Scientist: The target is a FecR N-terminal domain-containing protein from Gammaproteobacteria, with this sequence: MRGTTTTTDMADRDPAWEQAMDWVMREHEQGALDASDQRTLHDWLAAAPAHQKAYQEARRVWLLTGMLPGEGEV

The starting antibody Fv, numbered sequentially along each chain, is: VH: DVQLQESGPGLVKPSQSLSLTCSVTGYSISSLYLWSWIRQFPGNKLEWMGYILGNRVLGFNPSLKSRFSITRDTSKNQFFLKLNSVTTEDTATYYCTRLGGVGLSFGFWGQGTSVTVSS VL: DIQLTQTTSSLSASLGDRVTISCRASQDVDDYLNWYQQKPDGTVKLLIYYTDDLQSGVPSRFTASGSGRDYSLAISNLEQEDIATYFCQQDGISFQTFGGGTKLEIK

Colleague: All structures and binding effects here are model predictions, so experiments could show something different.

Scientist: What does VH G59R+G100S+L104Y do to the starting design?

Colleague: Predicted binding is greatly reduced, so the start remains our reference. VH L104, in CDR-H3, lies against target V61 and L64, while the two glycines only graze target E71 and W17. The mutant has no reliable pose. All three side chains grow, so crowding is plausible, but no single mutation can be blamed.

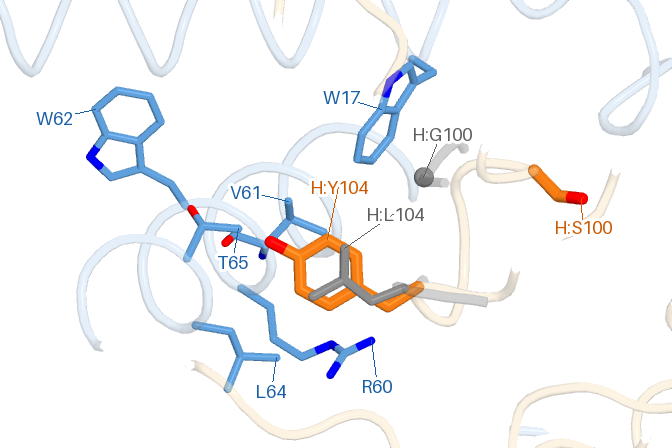
VH L104Y and G100S are laid onto the earlier pose near target W17, V61 and L64, with old side chains gray, new ones orange and target residues blue. Dashes in these pictures mark polar contacts in a single prediction; a bond that most other predictions lack is treated as absent in the text.

Scientist: How about VH G101L+G103A with VL G92L?

Colleague: That reduces predicted binding. The new CDR-H3 side chains touch the target as lightly as the glycines did, though VL L92 gains a backbone hydrogen bond to target R60. The binder shifts, separating VH L104 from target L64 and VL F95 from target L68. These loops may need their glycines to sit properly.

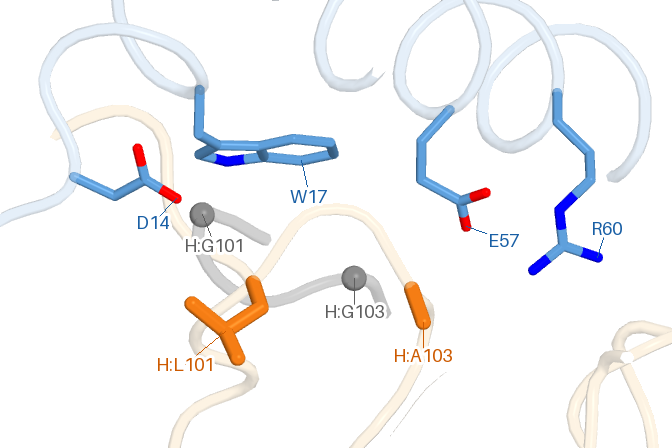
VH G103A and G101L are shown with target D14, W17, E57 and R60.

Scientist: And VH L58M alone?

Colleague: Predicted binding is improved, and this mutant becomes the reference. The CDR-H2 leucine only brushed target E71, whereas methionine packs against target W62 and T65. Its longer, flexible chain probably reaches a surface that branched leucine misses, and sulfur sits well against an aromatic ring.

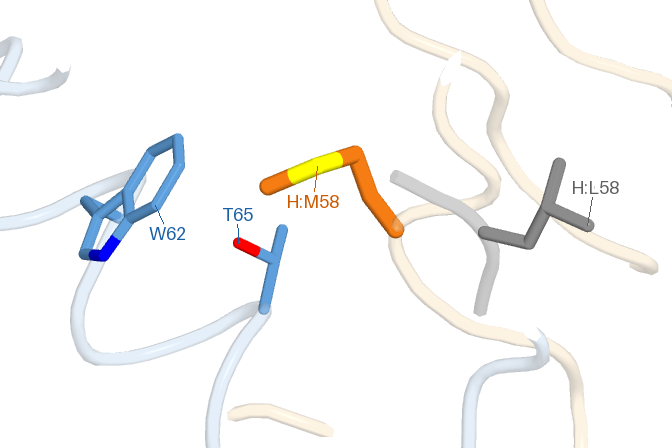
VH L58M is shown with target W62 and T65, with the old binder laid onto the new pose.

Scientist: What happens with VH L53Y+G100D and VL G92R?

Colleague: Predicted binding is sharply reduced. VH L53, in CDR-H2, touches target M21, M25 and W62, and tyrosine keeps only the methionines. Neither new charged residue finds a partner. The pose moves, and VH R98 loses its hydrogen bond to the target D12 backbone. Putting arginine near target R60 may add repulsion.

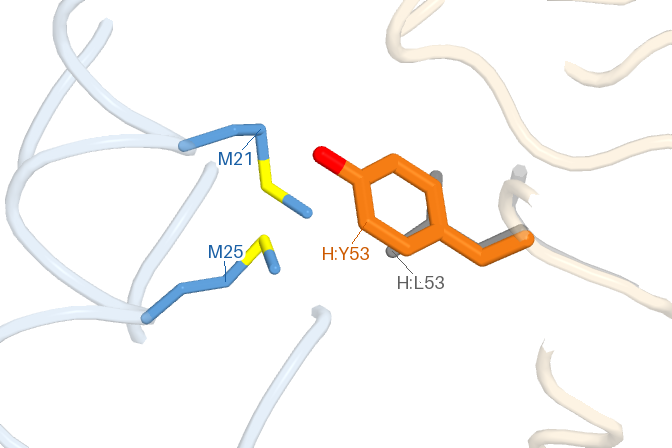
VH L53Y is shown with target M21 and M25, with the old binder laid onto the new pose.

Scientist: Take VL Y32E+Q55S+F95S.

Colleague: Here predicted binding is reduced. In CDR-L1, glutamate replaces the tyrosine's packing on target R60 with a salt bridge, but also approaches the like-charged target E57. VL S95 gives up the phenylalanine's contact with target L68, and position 55 stays unengaged. Despite some new packing in the shifted pose, VH W48 and F60 leave target L68 and P69, which may outweigh the salt bridge.

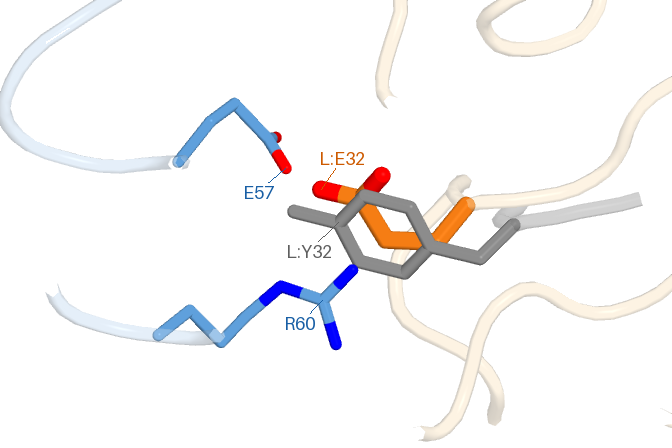
VL Y32E is shown with target E57 and R60.

Scientist: What does VH V102F give?

Colleague: Essentially unchanged predicted binding, so the reference stays. This CDR-H3 valine has no steady contact, while phenylalanine reaches target K53 and E57. Lying against flexible, charged side chains may bury too little nonpolar surface to matter.

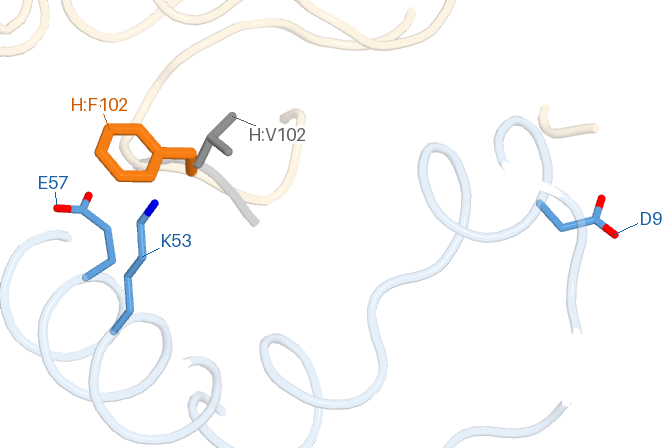
VH V102F is shown with target D9, K53 and E57.

Scientist: And VH N55D+V102F with VL S94A?

Colleague: Predicted binding is again about unchanged. The pose shifts, VH F102 meets target K53 and E57 as before, and VH position 55 loses a backbone hydrogen bond to target V74. In CDR-L3, alanine trades the serine's hydrogen bond to the target L64 backbone for packing on target L64 and M67, while keeping L68. The gains and losses may cancel.

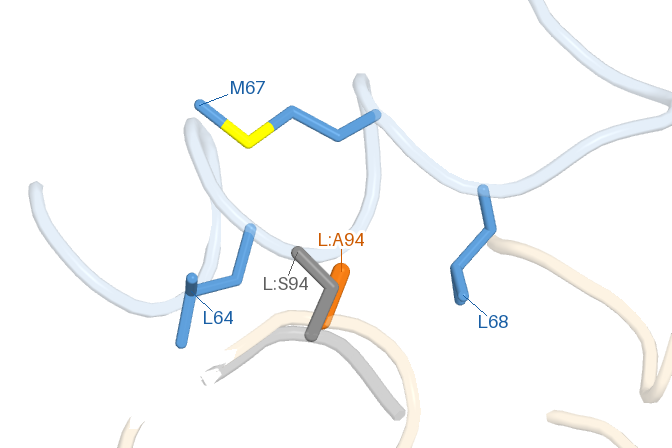
VL S94A is shown with target L64, M67 and L68.

Scientist: How does VH I52L+G100L with VL T51F fare?

Colleague: It leaves predicted binding roughly unchanged. None of the new side chains holds a steady target contact, and VH position 52 lets go of target V74. The salt bridge from VL D91 to target R60 disappears, while VH R56 picks up target W62. Evidently VH position 100 can accept a larger residue, at least in this combination.

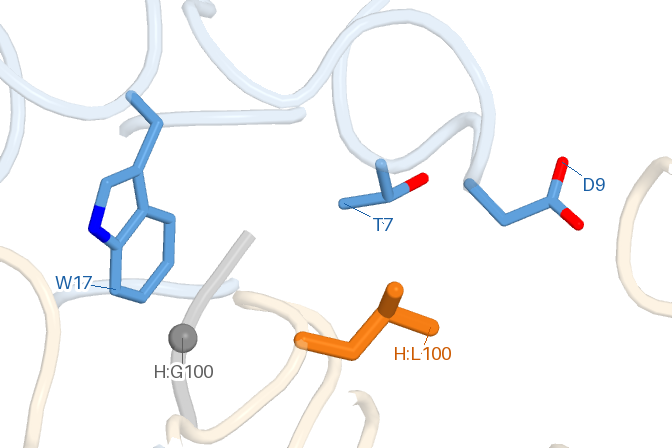
VH G100L is shown with target T7, D9 and W17.

Scientist: What about VH G101I with VL Q55R+F95L?

Colleague: Predicted binding is effectively unchanged. VH I101 skims target R13 instead of D14 and W17, and VL R55 finds no partner. VL L95 packs on target L68 as phenylalanine did, suggesting that either hydrophobic residue can serve. Glycine does not seem essential at VH position 101 either.

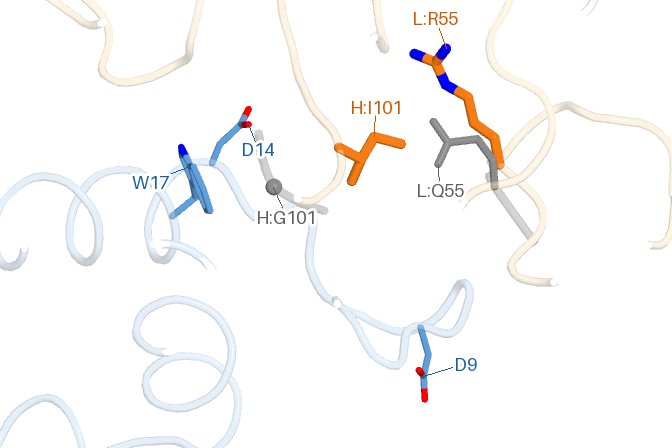
VH G101I and VL Q55R are shown with target D9, D14 and W17.

Scientist: Suppose we take VH Y33F with VL D53N+I93T.

Colleague: This improves predicted binding and gives us a new reference. Without its hydroxyl, the CDR-H1 ring loses a hydrogen bond to the target D14 backbone but packs on that residue, as well as on W17 and E18. VH R98 swaps its bond to the target D12 backbone for a salt bridge with D14, and VH L32 gains a backbone hydrogen bond to target E18. Both VL positions remain peripheral. The contacts point toward VH F33, though this mutant does not isolate it.

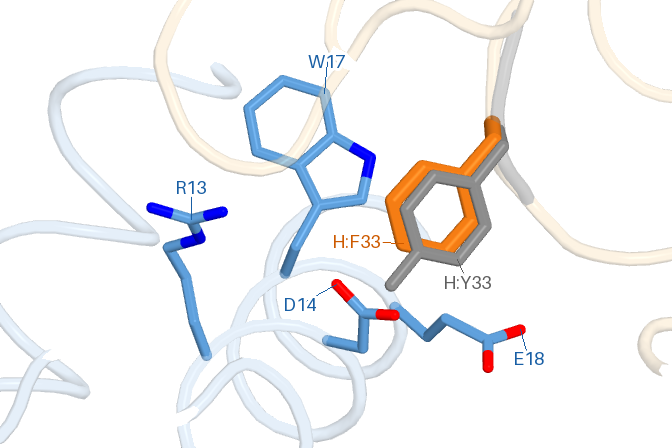
VH Y33F is shown with target R13, D14, W17 and E18.

Scientist: What does VH V102F do on this background?

Colleague: Predicted binding remains about unchanged. The valine now touches target R13, and phenylalanine exchanges that for target E57. VL Y32 also engages target E57 and VH R56 forms a salt bridge with target E71, but VH Y27 loses its packing on target E18. The rearrangement brings no clear gain.

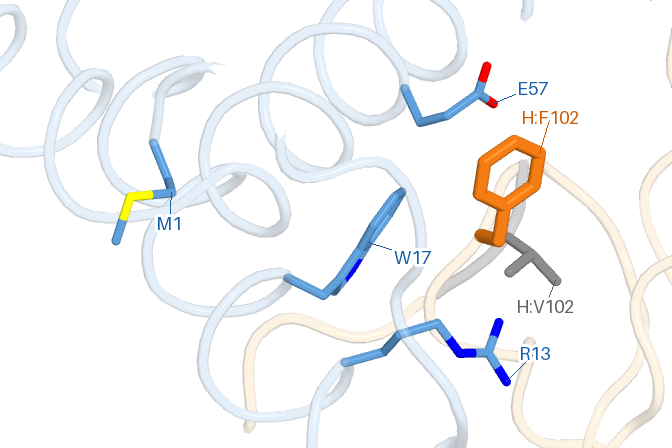
VH V102F is shown with target M1, R13, W17 and E57.

Scientist: And VL S94A by itself?

Colleague: That also leaves predicted binding virtually unchanged. Alanine gives up the hydrogen bond to the target L64 backbone, keeps target L68 and adds M67. Either small residue seems to suit this spot, so the reference keeps serine.

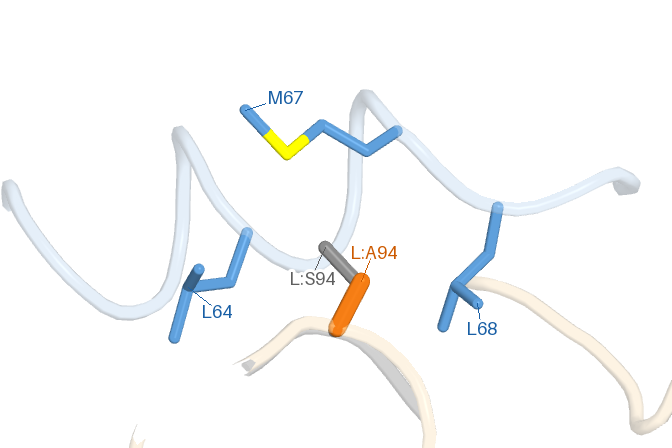
VL S94A is shown with target L64, M67 and L68.

Scientist: What comes of VH Y27N+S31K+F33N?

Colleague: Greatly reduced predicted binding. VH N27 loses the tyrosine's packing and hydrogen bond with target E18, and VH K31 only grazes that glutamate despite its opposite charge. VH N33 hydrogen-bonds to it but loses the ring's packing on target D14, W17 and E18. As the pose shifts, VH L32 loses both backbone hydrogen bonds. The two rings probably help seat CDR-H1 against this helix.

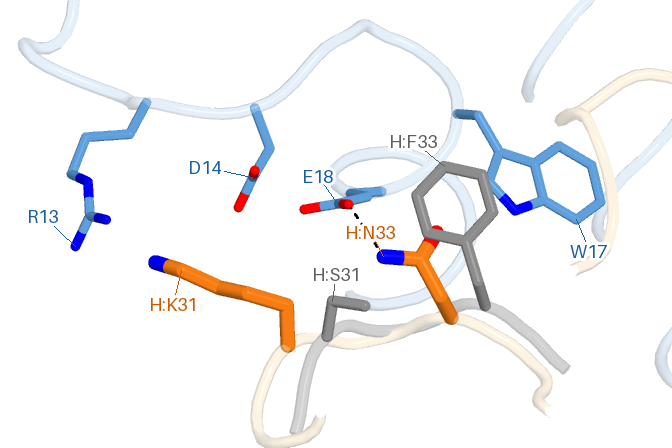
VH F33N and S31K are shown with target R13, D14, W17 and E18.

Scientist: How about VH L53F+G103T with VL G92M?

Colleague: Predicted binding is reduced. VH F53 extends its contacts from target M21 to M25, W62 and M67, but VH M58 loses target W62 and T65, perhaps crowded out by the ring. VH T103 lacks the glycine's backbone hydrogen bond to target E57, and VL M92 remains marginal. One residue's extra contacts may come at its neighbours' expense.

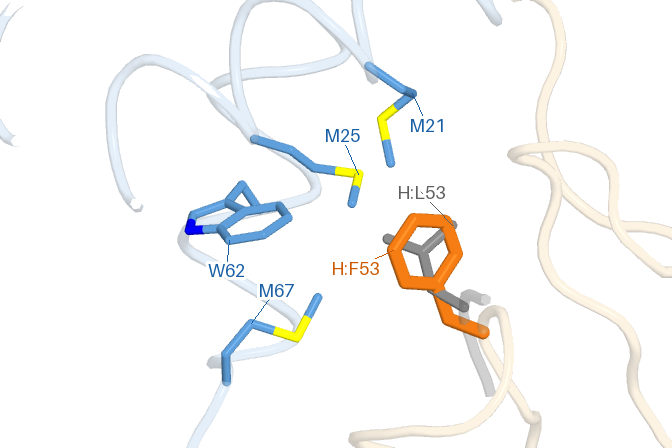
VH L53F is shown with target M21, M25, W62 and M67.

Scientist: What about VH L99V+V102F with VL F95L?

Colleague: Predicted binding is improved, making this the reference. VH position 102 moves from target R13 to E57, VL L95 now grazes target L68, and VH position 99 has no steady contact before or after. VH L104 gains target T65 and VL Y32 engages target E57, while VH L53 leaves target M21 and VL S94 loses its hydrogen bond. Since VH V102F alone was neutral, the combination or an indirect effect of VH V99 on loop shape may be responsible. The contacts do not settle it.

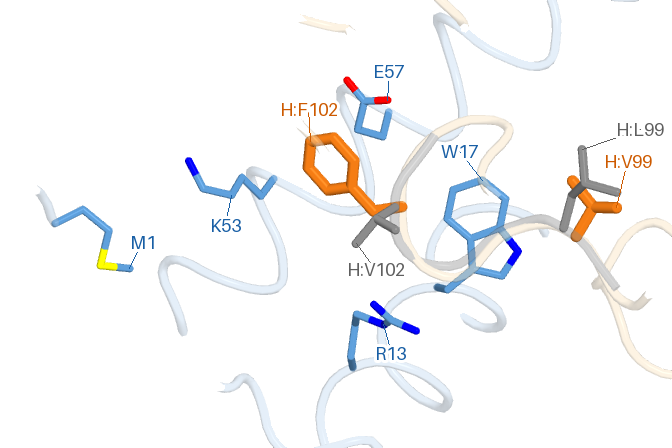
VH V102F and L99V are shown with target M1, R13, W17, K53 and E57.

Scientist: And VH F33Y+F102S with VL D31S?

Colleague: These reduce predicted binding. VH Y33 recovers its hydrogen bond to the target D14 backbone, but the VH R98 salt bridge and the VH L32 bond to target E18 vanish, reversing the gains that accompanied phenylalanine. VH S102 only brushes target E57, and VL position 31 stays unengaged. The hydroxyl may disturb the arrangement around target D14, although the lost ring at VH position 102 could also matter.

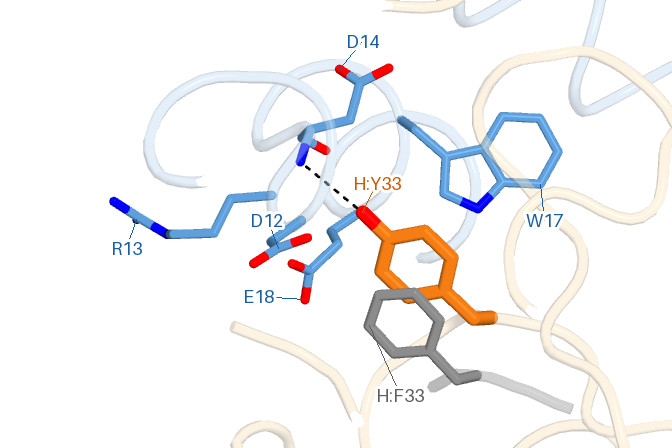
VH F33Y is shown with target D12, R13, D14, W17 and E18.

Scientist: What happens with VH F102L+L104N and VL Y32I?

Colleague: Predicted binding is strongly reduced. VH L102 still reaches target E57 and adds K53, but polar VH N104 keeps only target V61, losing T65. VL I32 retains packing on target R60 but loses target E57 and both hydrogen bonds. The pose shifts, breaking contacts with target L68 and P69. Weakening two holds on the same helix probably unseats the binder.

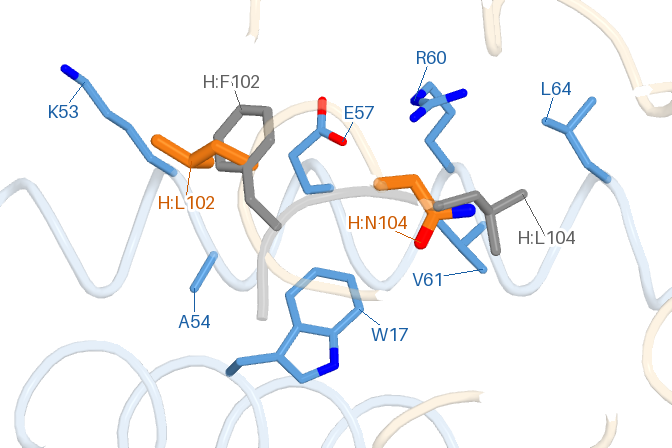
VH L104N and F102L are shown with target E57, R60, V61 and L64.

Scientist: And VH F33H alone?

Colleague: Predicted binding is reduced, and the reference stands. Histidine touches the same target D14, W17 and E18 and adds a hydrogen bond to E18. However, VH L32 loses its own bond and packing there, and VH Y51 leaves target L68. This single mutation suggests that the site prefers a nonpolar ring, which fits the tyrosine and asparagine mutants too.

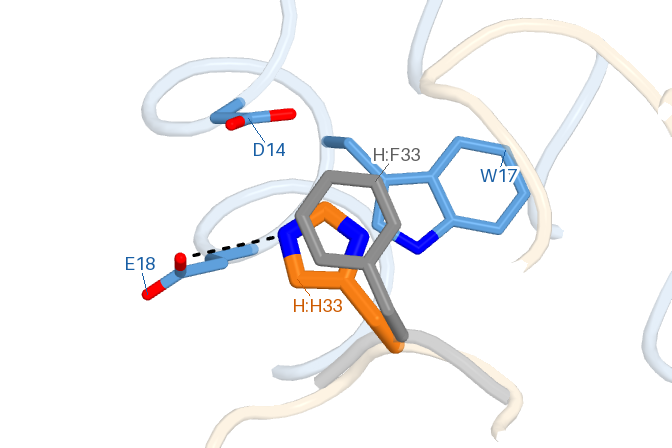
VH F33H is shown with target D14, W17 and E18.

Scientist: Which design is best overall?

Colleague: The current reference, carrying VH Y33F+L58M+L99V+V102F and VL D53N+I93T+F95L. Its predicted binding is greatly improved over the start, and its modelled interface is confident. Its sequence is: VH: DVQLQESGPGLVKPSQSLSLTCSVTGYSISSLFLWSWIRQFPGNKLEWMGYILGNRVMGFNPSLKSRFSITRDTSKNQFFLKLNSVTTEDTATYYCTRVGGFGLSFGFWGQGTSVTVSS VL: DIQLTQTTSSLSASLGDRVTISCRASQDVDDYLNWYQQKPDGTVKLLIYYTDNLQSGVPSRFTASGSGRDYSLAISNLEQEDIATYFCQQDGTSLQTFGGGTKLEIK

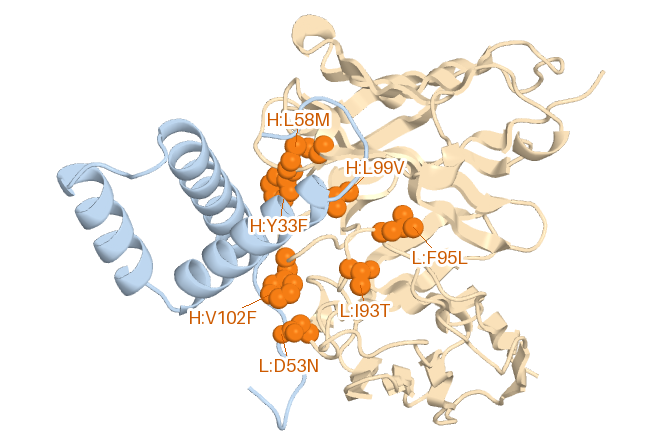
The whole final complex is shown with the target pale blue, the binder pale orange and side chains that differ from the start as orange spheres.

Scientist: So what does this target want from a binder?

Colleague: Along the target helix from D14 to D22, the predictions favor phenylalanine at VH 33, supported by VH Y27, the backbone of VH L32 and a salt bridge from VH R98. Against target V61, W62 and T65, they favor flexible methionine at VH 58 and leucine at VH 104. The charged target pair E57 and R60 is met by VL Y32, VL D91 and the backbone of VH G103, while VH W48, Y51 and F60 hold target L68 and P69. Those two single-mutation lessons, at VH 58 and 33, are the firmest.

The predictions tolerate serine or alanine at VL 94 and leucine or phenylalanine at VL 95. They disfavor polar replacements at VH 33 and, with less certainty because mutations came together, polar residues at VH 104, rings at VH 53, larger residues at VH 103 and VL 92, and losing VL Y32. Above all, they favor additions that leave the neighbouring contacts intact.